A minibinder against N-(5'-phosphoribosyl)anthranilate isomerase

A tryptophan on a helix, with arginines and glutamates around it, marks this site on N-(5'-phosphoribosyl)anthranilate isomerase, a tryptophan biosynthesis enzyme from Bacillota. Every structure and outcome here came from computer prediction, with nothing measured at the bench.

Target sequence: MRVKLCGLKRAGEVRLAAELGAWACGFVFHPPSPRHLSVREAASLSREAEGLVRVGVFARQEVEAILWIADRVGLDAVQLHRPWRPEEVTRLQRAGLQVIGLVRPGAVPGGDPWCQGPRPDLWLVEPEAGGMGGTGVARDWAALAARMVGTAFPRPMLLAGGLTPENVTAAAEALEPEGVDVSSGIEKAPGLKDPGRMRAFMERVAEIDAQRAGRAGGG

Starting binder, 68 residues: SHFKEFSGYSDAEADVIEAFLILVIYAKDEGEAGRAELEAFLERLKNSDSESERRLQEIFRAYVKEFL

Predicted complex (target, then binder):
């Protein structure tokens, strides 16, 4: 299972992410966020991130701004953490970038219309804050999965929203994502990662992978 | 594309571009106050002693016209 460790602000955090075998690191370009990086800071961290997929996270920028930042920083992928249009995905992919598109399941009964259009390379599935997203407060992932009956989950799925070392197993069992994305759940303070929690999160995912491999091999 | 000619600019020019992109976000999020800050910034660049800042201001106004 792919793991994206998001909101990294320090070279030591980026190096630890690579050492732990993460798939990707996330750099946030959103000035109100405690995880925000300047373009200069992100370019410096990008050079420390060889071996990781370098993902830029964009909440408010138009595609032209995203392309400029991606080129300046040396990003491999962009995460559109906002409503997005198929033509944006196409422009970014033509520039050689992988695209991670936000979707919030359960907002529209009967499915999300993004699932039927031109496709990002990965779908970031983040439940709405009023239900299961945003707070890290106790989650019932089985209840979330049950509410989504009849809703097509877009694949490949990167599951996000309040994941922690303590809940990622339950979330992955309920939703069976191709990957997971974590930010605040591995922090000791906003914008400051906890190395012990980073390691614990990666250990939990390795355990999930071993269990999935045992089930497949047992057939 | 408004920004394709920016890929070869200096670090100082890139800082100006980044400052502009941040102000665009605030113009979207903070209504009239955010737009006033953006206009003040563009006017300051228009009156700059730097030819590159004056040129950037023209490019930024074209961007604002299209996206705001």
């Amino acid at each position: 299972m792919r793991v994206k460790l998001c909101g990294l602000k320090r070279a030591g955090e980026v190096r630890l992410a690579a050492e732990l075998g993460a798939w990707a690191c996330g750099f946030v370009f959103h000035p109100p966020s405690p995880r925000h990086l300047s373009v200069r800071e992100a370019a410096s961290l990008s050079r420390e991130a060889e071996g990781l997929v370098r993902v830029g996270v964009f909440a408010r920028q138009e595609v032209e701004a995203i392309l400029w930042i991606a080129d300046r920083v040396g990003l491999d992928a962009v995460q559109l953490h906002r409503p997005w249009r198929p033509e944006e995905v196409t422009r970014l992919q033509r520039a050689g970038l992988q695209v991670i598109g936000l979707v919030r399941p359960g907002a529209v009964p009967g499915g999300d219309p993004w699932c039927q259009g031109p496709r990002p390379d990965l779908w970031l599935v983040e439940p709405e804050a009023g239900g299961m997203g945003g707070t890290g407060v106790a989650r019932d992932w089985a209840a979330l999965a049950a509410r989504m009956v009849g809703t097509a989950f877009p694949r490949p799925m990167l599951l996000a929203g309040g994941l922690t070392p303590e809940n990622v197993t339950a979330a992955a069992e309920a939703l069976e994502p191709e990957g997971v994305d974590v930010s605040s759940g591995i922090e000791k303070a906003p914008g400051l990662k906890d190395p012990g929690r980073m390691r614990a999160f990666m250990e939990r995912v390795a355990e999930i992978d071993a269990q999935r491999a045992g089930r497949a091999g047992g057939g | 594309s408004h920004f394709k000619e920016f890929s070869g600019y200096s670090d100082a020019e890139a800082d100006v571009i980044e400052a502009f992109l941040i102000l665009v976000i605030y113009a979207k999020d903070e209504g009239e106050a955010g737009r006033a800050e953006l206009e003040a910034f563009l006017e300051r660049l228009k009156n700059s002693d730097s030819e590159s800042e004056r040129r950037l201001q023209e490019i930024f106004r074209a961007y604002v016209k299209e996206f705001l």

In the starting model, the binder's Phe3, Ala14, Ile17 and Leu21 gathered around that tryptophan, the target's Trp68. The binder's first helix also formed salt bridges with the target's Arg40, Arg60, Glu62 and Arg72. All mutations were in the binder, and each candidate was built on the current lead, the best design up to that point.

1. S10F/I17M/E18L changed a loop serine that grazed the target's Arg72 and two first-helix residues: Ile17 rested on the target's Trp68, while Glu18 lay against its Ser38 and Val39 and hydrogen-bonded to the Val39 backbone. Predicted binding was far weaker, with no reliable pose. Leucine's side chain cannot make that hydrogen bond, which may have contributed, though any of the three could be responsible.

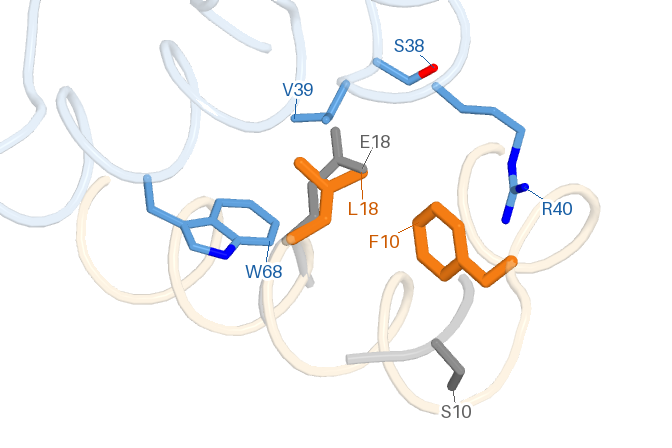
E18L and S10F overlaid on the lead's pose near the target's Ser38, Val39, Arg40 and Trp68, with old side chains gray, new ones orange and target residues blue. In every panel, a dashed line is a polar contact in that particular model; some don't hold up in repeat predictions, and the text doesn't count them.

2. V64A/F67Y altered the third helix, where the binder's Val64 had no steady target contact and Phe67 leaned on the target's Glu62 and Glu64. The candidate scored far below the current lead and could not be placed confidently. An added hydroxyl may have fitted poorly beside the glutamates, but the two mutations were not separated.

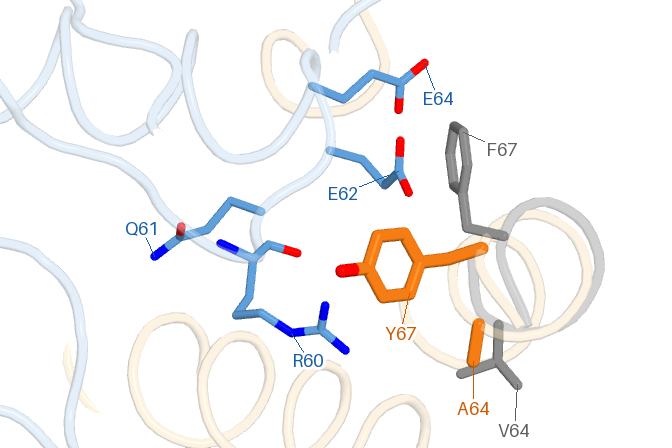
F67Y and V64A overlaid on the lead's pose near the target's Glu62 and Glu64.

3. D29Q replaced the first-helix aspartate that formed a salt bridge with the target's Arg60. It was expected to reduce affinity sharply, and no dependable complex emerged. Glutamine is longer and neutral, and probably offered little in exchange for the ion pair.

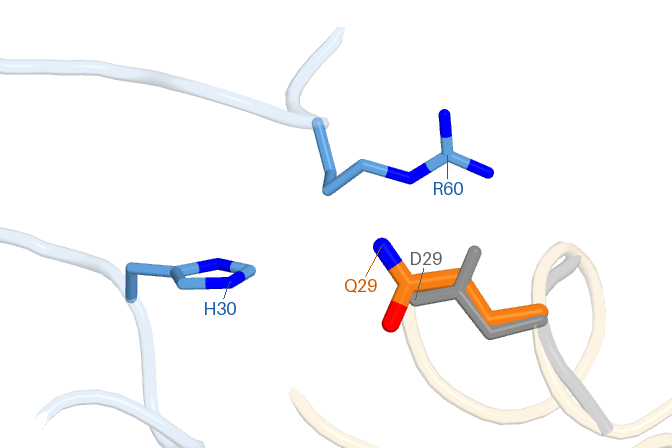
D29Q overlaid on the lead's pose beside the target's His30 and Arg60.

4. I22T put a smaller, polar residue where the first helix touched Pro31, in a target loop. The mutation was predicted to be harmless, though no improvement, and Ile22 stayed. Threonine still rested on the proline, suggesting that a short branched side chain was enough there.

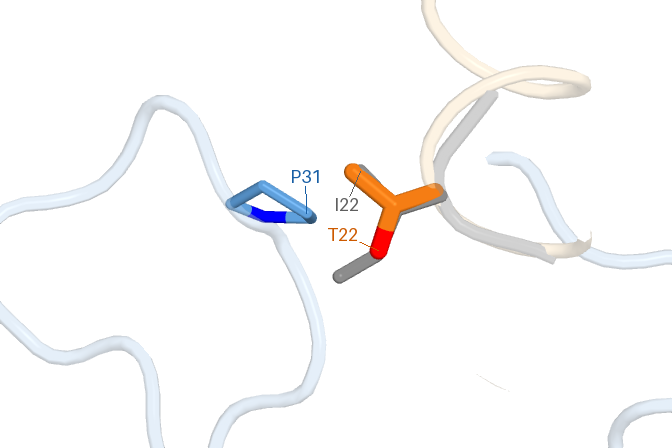
I22T next to the target's Pro31.

5. F3M exchanged a ring in the binder's N-terminal loop that lay against the target's Glu64, Ala65 and Trp68. Predicted binding was much weaker, and the binder's position became uncertain. Methionine is hydrophobic but flexible, so the rigid, flat face of phenylalanine likely mattered beside the indole.

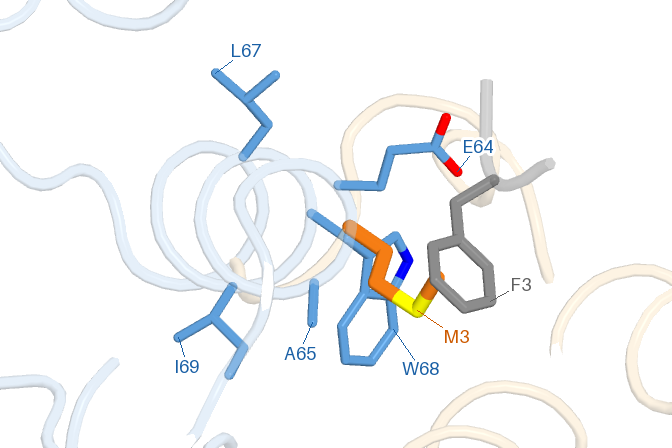
F3M overlaid on the lead's pose among the target's Glu64, Ala65 and Trp68.

6. D29N returned to the partner of the target's Arg60, this time keeping its shape while removing its charge. The candidate scored far below the current lead, without a trustworthy pose. With both amides faring alike, the lost, uncompensated salt bridge seemed a better explanation than side-chain length.

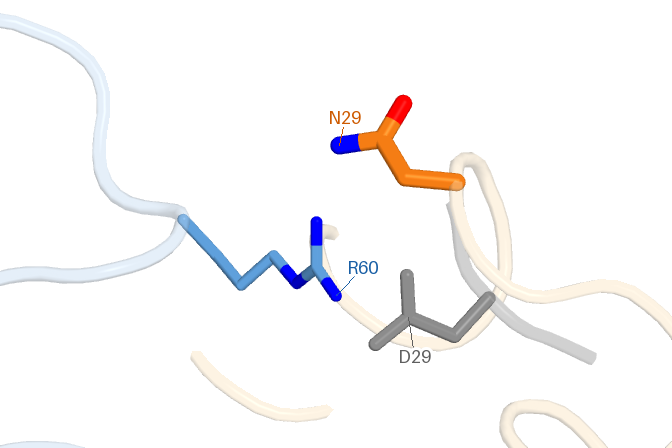
D29N beside the target's Arg60.

7. A14G/E18W/Y63N changed Ala14, which sat against the target's Trp68 and Arg72; Glu18, bonded to the backbone of its Val39; and Tyr63, a third-helix residue that only brushed the target. The set was predicted to be very harmful and gave no convincing complex. Glycine can loosen a helix and tryptophan could crowd the space near Val39, but no single cause was isolated.

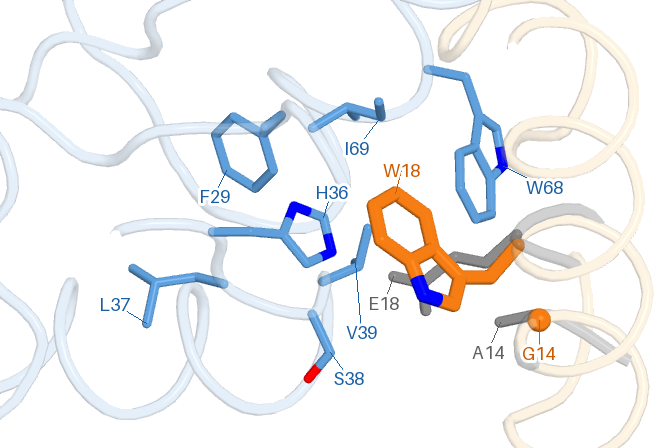
E18W and A14G overlaid on the lead's pose near the target's Ser38, Val39 and Trp68.

8. H2F/F3Y/I17L involved His2, which touched the target's Glu64 and hydrogen-bonded to it through the main chain, along with Phe3 and Ile17, both against the target's Trp68. Predicted binding was far weaker, and the pose was unreliable. Two of the swaps were conservative, but together the three may have spoiled the fit along this target helix.

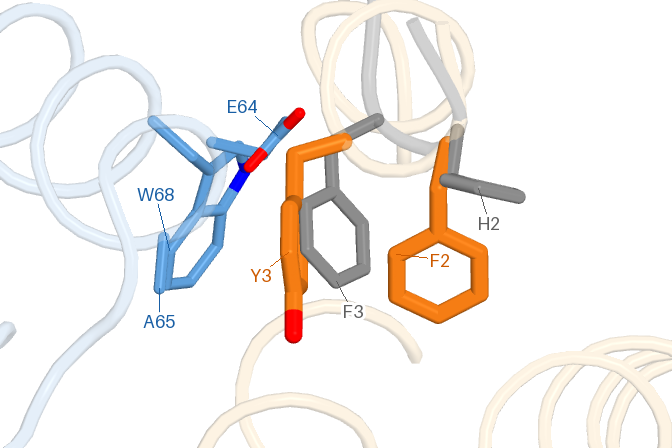
F3Y and H2F near the target's Glu64, Ala65 and Trp68.

9. D11H replaced an aspartate at the start of the first helix that bridged the target's Arg40 and Arg72. This was expected to reduce affinity greatly, and the binder found no clear placement. A mostly neutral histidine presumably could not hold two arginines as the carboxylate had.

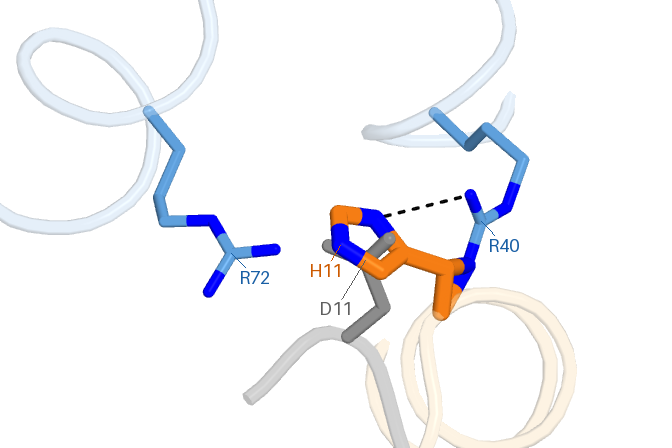
D11H with the target's Arg40 and Arg72.

10. S7L enlarged a loop residue that made only glancing contact with the target's Asp71. It scored far below the current lead, with no credible pose. So slight a contact does not explain that result; the loop's shape may have depended on a small, polar residue.

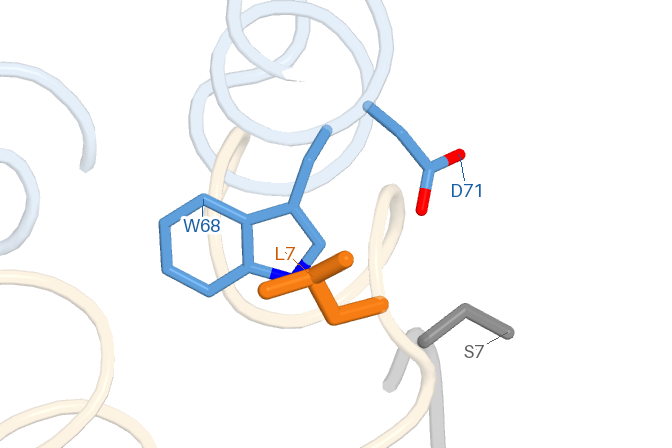
S7L overlaid on the lead's pose near the target's Trp68 and Asp71.

11. K28R/D29W changed neighbors on the first helix: Lys28 hydrogen-bonded to the backbone of the target's Arg60 and paired with its Glu62, while Asp29 paired with the Arg60 side chain. Predicted binding was about the same, and neither mutation was kept. Arg28 retained the Glu62 salt bridge and packed against that residue, but lost the backbone bond. Trp29 lay against Arg60, and the binder's His2 stopped packing on the target's Glu64. The new packing may have supplied compensation that the amides at position 29 lacked, so an acid there was not indispensable.

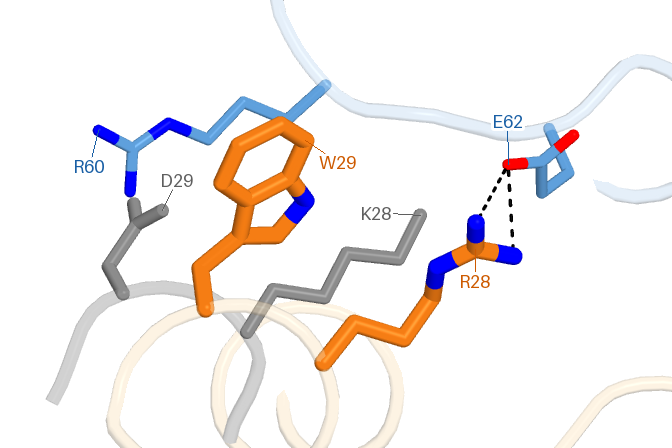
K28R and D29W with the target's Arg60 and Glu62.

12. E18P placed proline within the first helix, at the glutamate that reached the target's Ser38 and Val39. It was predicted to be severely harmful, leaving the complex poorly defined. Proline removes the hydrogen-bonding side chain and tends to kink a helix, and either effect could account for this.

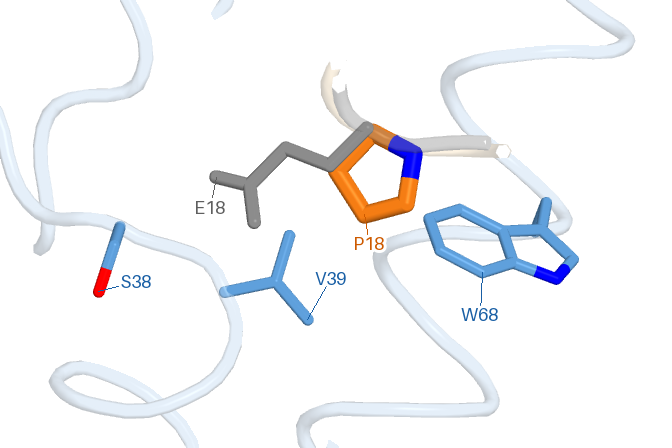
E18P overlaid on the lead's pose near the target's Ser38, Val39 and Trp68.

13. Y9V/V64A shortened Tyr9, a loop residue whose backbone hydrogen-bonded to the target's Arg72, and the binder's Val64, which had no steady target contact. The pair scored above the current lead and replaced it. Val9 kept the backbone bond, and Ala64 remained out of contact. A close approach between the binder's Glu66 and the target's Glu64 disappeared, perhaps easing repulsion, though neither mutation could be credited alone.

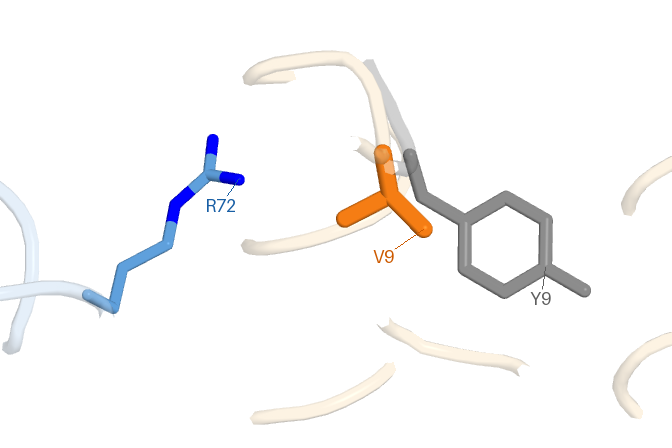
Y9V beside the target's Arg72.

14. A12D added an acid to the first helix, where alanine had just grazed the target's Arg40. Predicted binding was essentially unchanged, and the mutation was dropped. Asp12 did form a salt bridge with Arg40, but the binder's Asp11 and Asp15 already served that arginine, so a third partner probably added little.

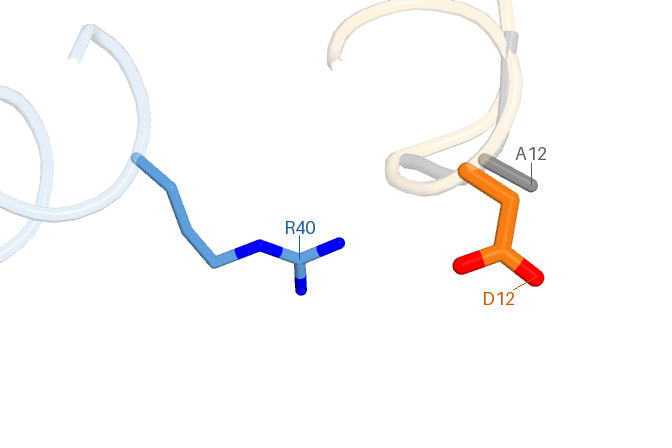
A12D beside the target's Arg40.

15. E18D removed one methylene from the glutamate that touched the target's Ser38 and Val39 and bonded to the Val39 backbone. It was expected to enhance affinity and became the current lead. Asp18 kept the hydrogen bond and the Val39 contact while giving up Ser38. The binder's Leu21 now also reached the target's Ile69, and its Ile25 and Tyr26 packed against Pro31, as though the shorter acid let the helix settle closer.

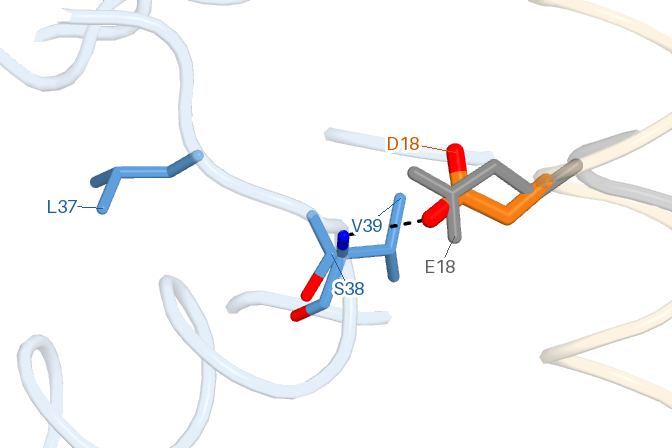
E18D with the target's Leu37, Ser38 and Val39.

16. F6Y/E30K/E58K combined a change at Phe6, a loop residue that rested on the target's Trp68 and made a backbone hydrogen bond to it, with charge reversals at two helical positions lacking steady target contact. Predicted binding was stronger, and all three were carried forward. Tyr6 kept the bond but not the packing, and neither lysine engaged the target. The binder's His2 gained a hydrogen bond to the target's Glu64, while Phe3 lost contact with Ala65. That new bond or the shift in overall charge may have helped, but the contacts did not settle it.

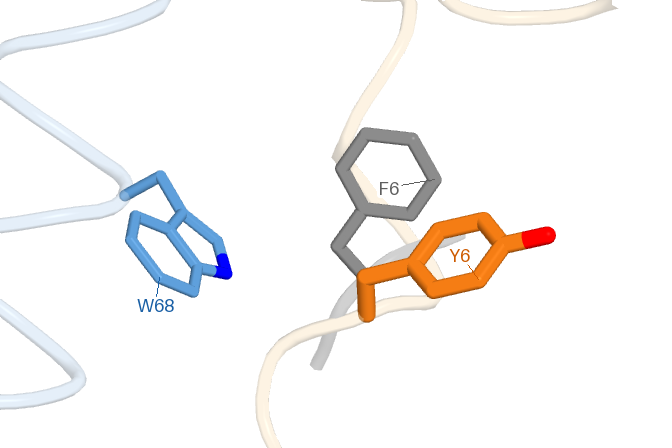
F6Y beside the target's Trp68.

17. G8N/F67Y altered a loop glycine that lightly touched the target's Arg72, and Phe67, then resting on its Glu62. The candidate scored far below the current lead and had no reliable pose. Both candidates containing Tyr67 had now fared badly, casting suspicion on the hydroxyl, although the loop may also have needed glycine's flexibility.

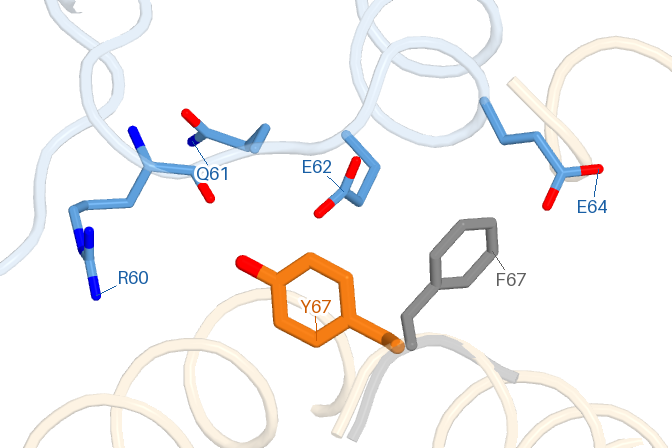
F67Y overlaid on the lead's pose near the target's Glu62 and Glu64.

18. S10I/L21V changed Ser10, whose backbone by then hydrogen-bonded to the target's Arg72, and Leu21, which reached from the first helix to its Ala65, Trp68 and Ile69. The pair was expected to reduce affinity substantially, and the binder could not be located with confidence. Valine may have been too short for that hydrophobic patch, or isoleucine may have distorted the loop.

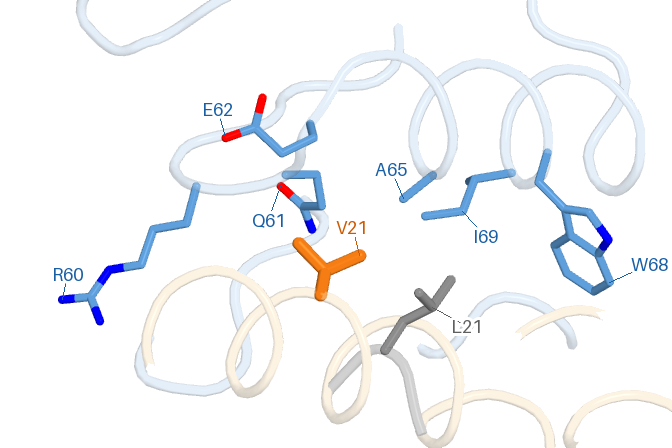
L21V near the target's Ala65, Trp68 and Ile69.

The best design was candidate 16, carrying F6Y/Y9V/E18D/E30K/E58K/V64A. It scored far above the starting binder and had a confidently predicted interface, although the binder's Glu66 again lay close to the target's Glu64.

Final binder: SHFKEYSGVSDAEADVIDAFLILVIYAKDKGEAGRAELEAFLERLKNSDSESERRLQKIFRAYAKEFL

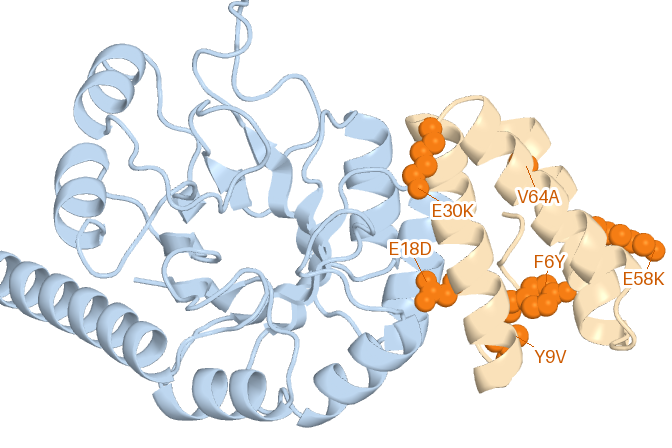
The final complex, with the target pale blue, the binder pale orange and side chains that differ from the start as orange spheres.

For this target, the predictions favored a hydrophobic cluster around Trp68, supplied by the binder's Phe3, Ala14, Ile17 and Leu21, with the clearest evidence for a ring at position 3. They favored a short acid at binder position 18 for the target's Val39 backbone, and an acid at 11 between its Arg40 and Arg72, with Asp15 also meeting Arg40. A base at 28 suited the target's Glu62, while its Arg60 accepted aspartate at 29, or tryptophan when accompanied by Arg28. Position 22 could be isoleucine or threonine, and an extra acid at 12 brought no gain.

The predictions argued against methionine at binder position 3, leucine at 7, histidine at 11, proline at 18 and amides at 29. Tyrosine at 67 and bulky hydrophobic residues at 10 or 18 also looked unfavorable, though these appeared only alongside other mutations.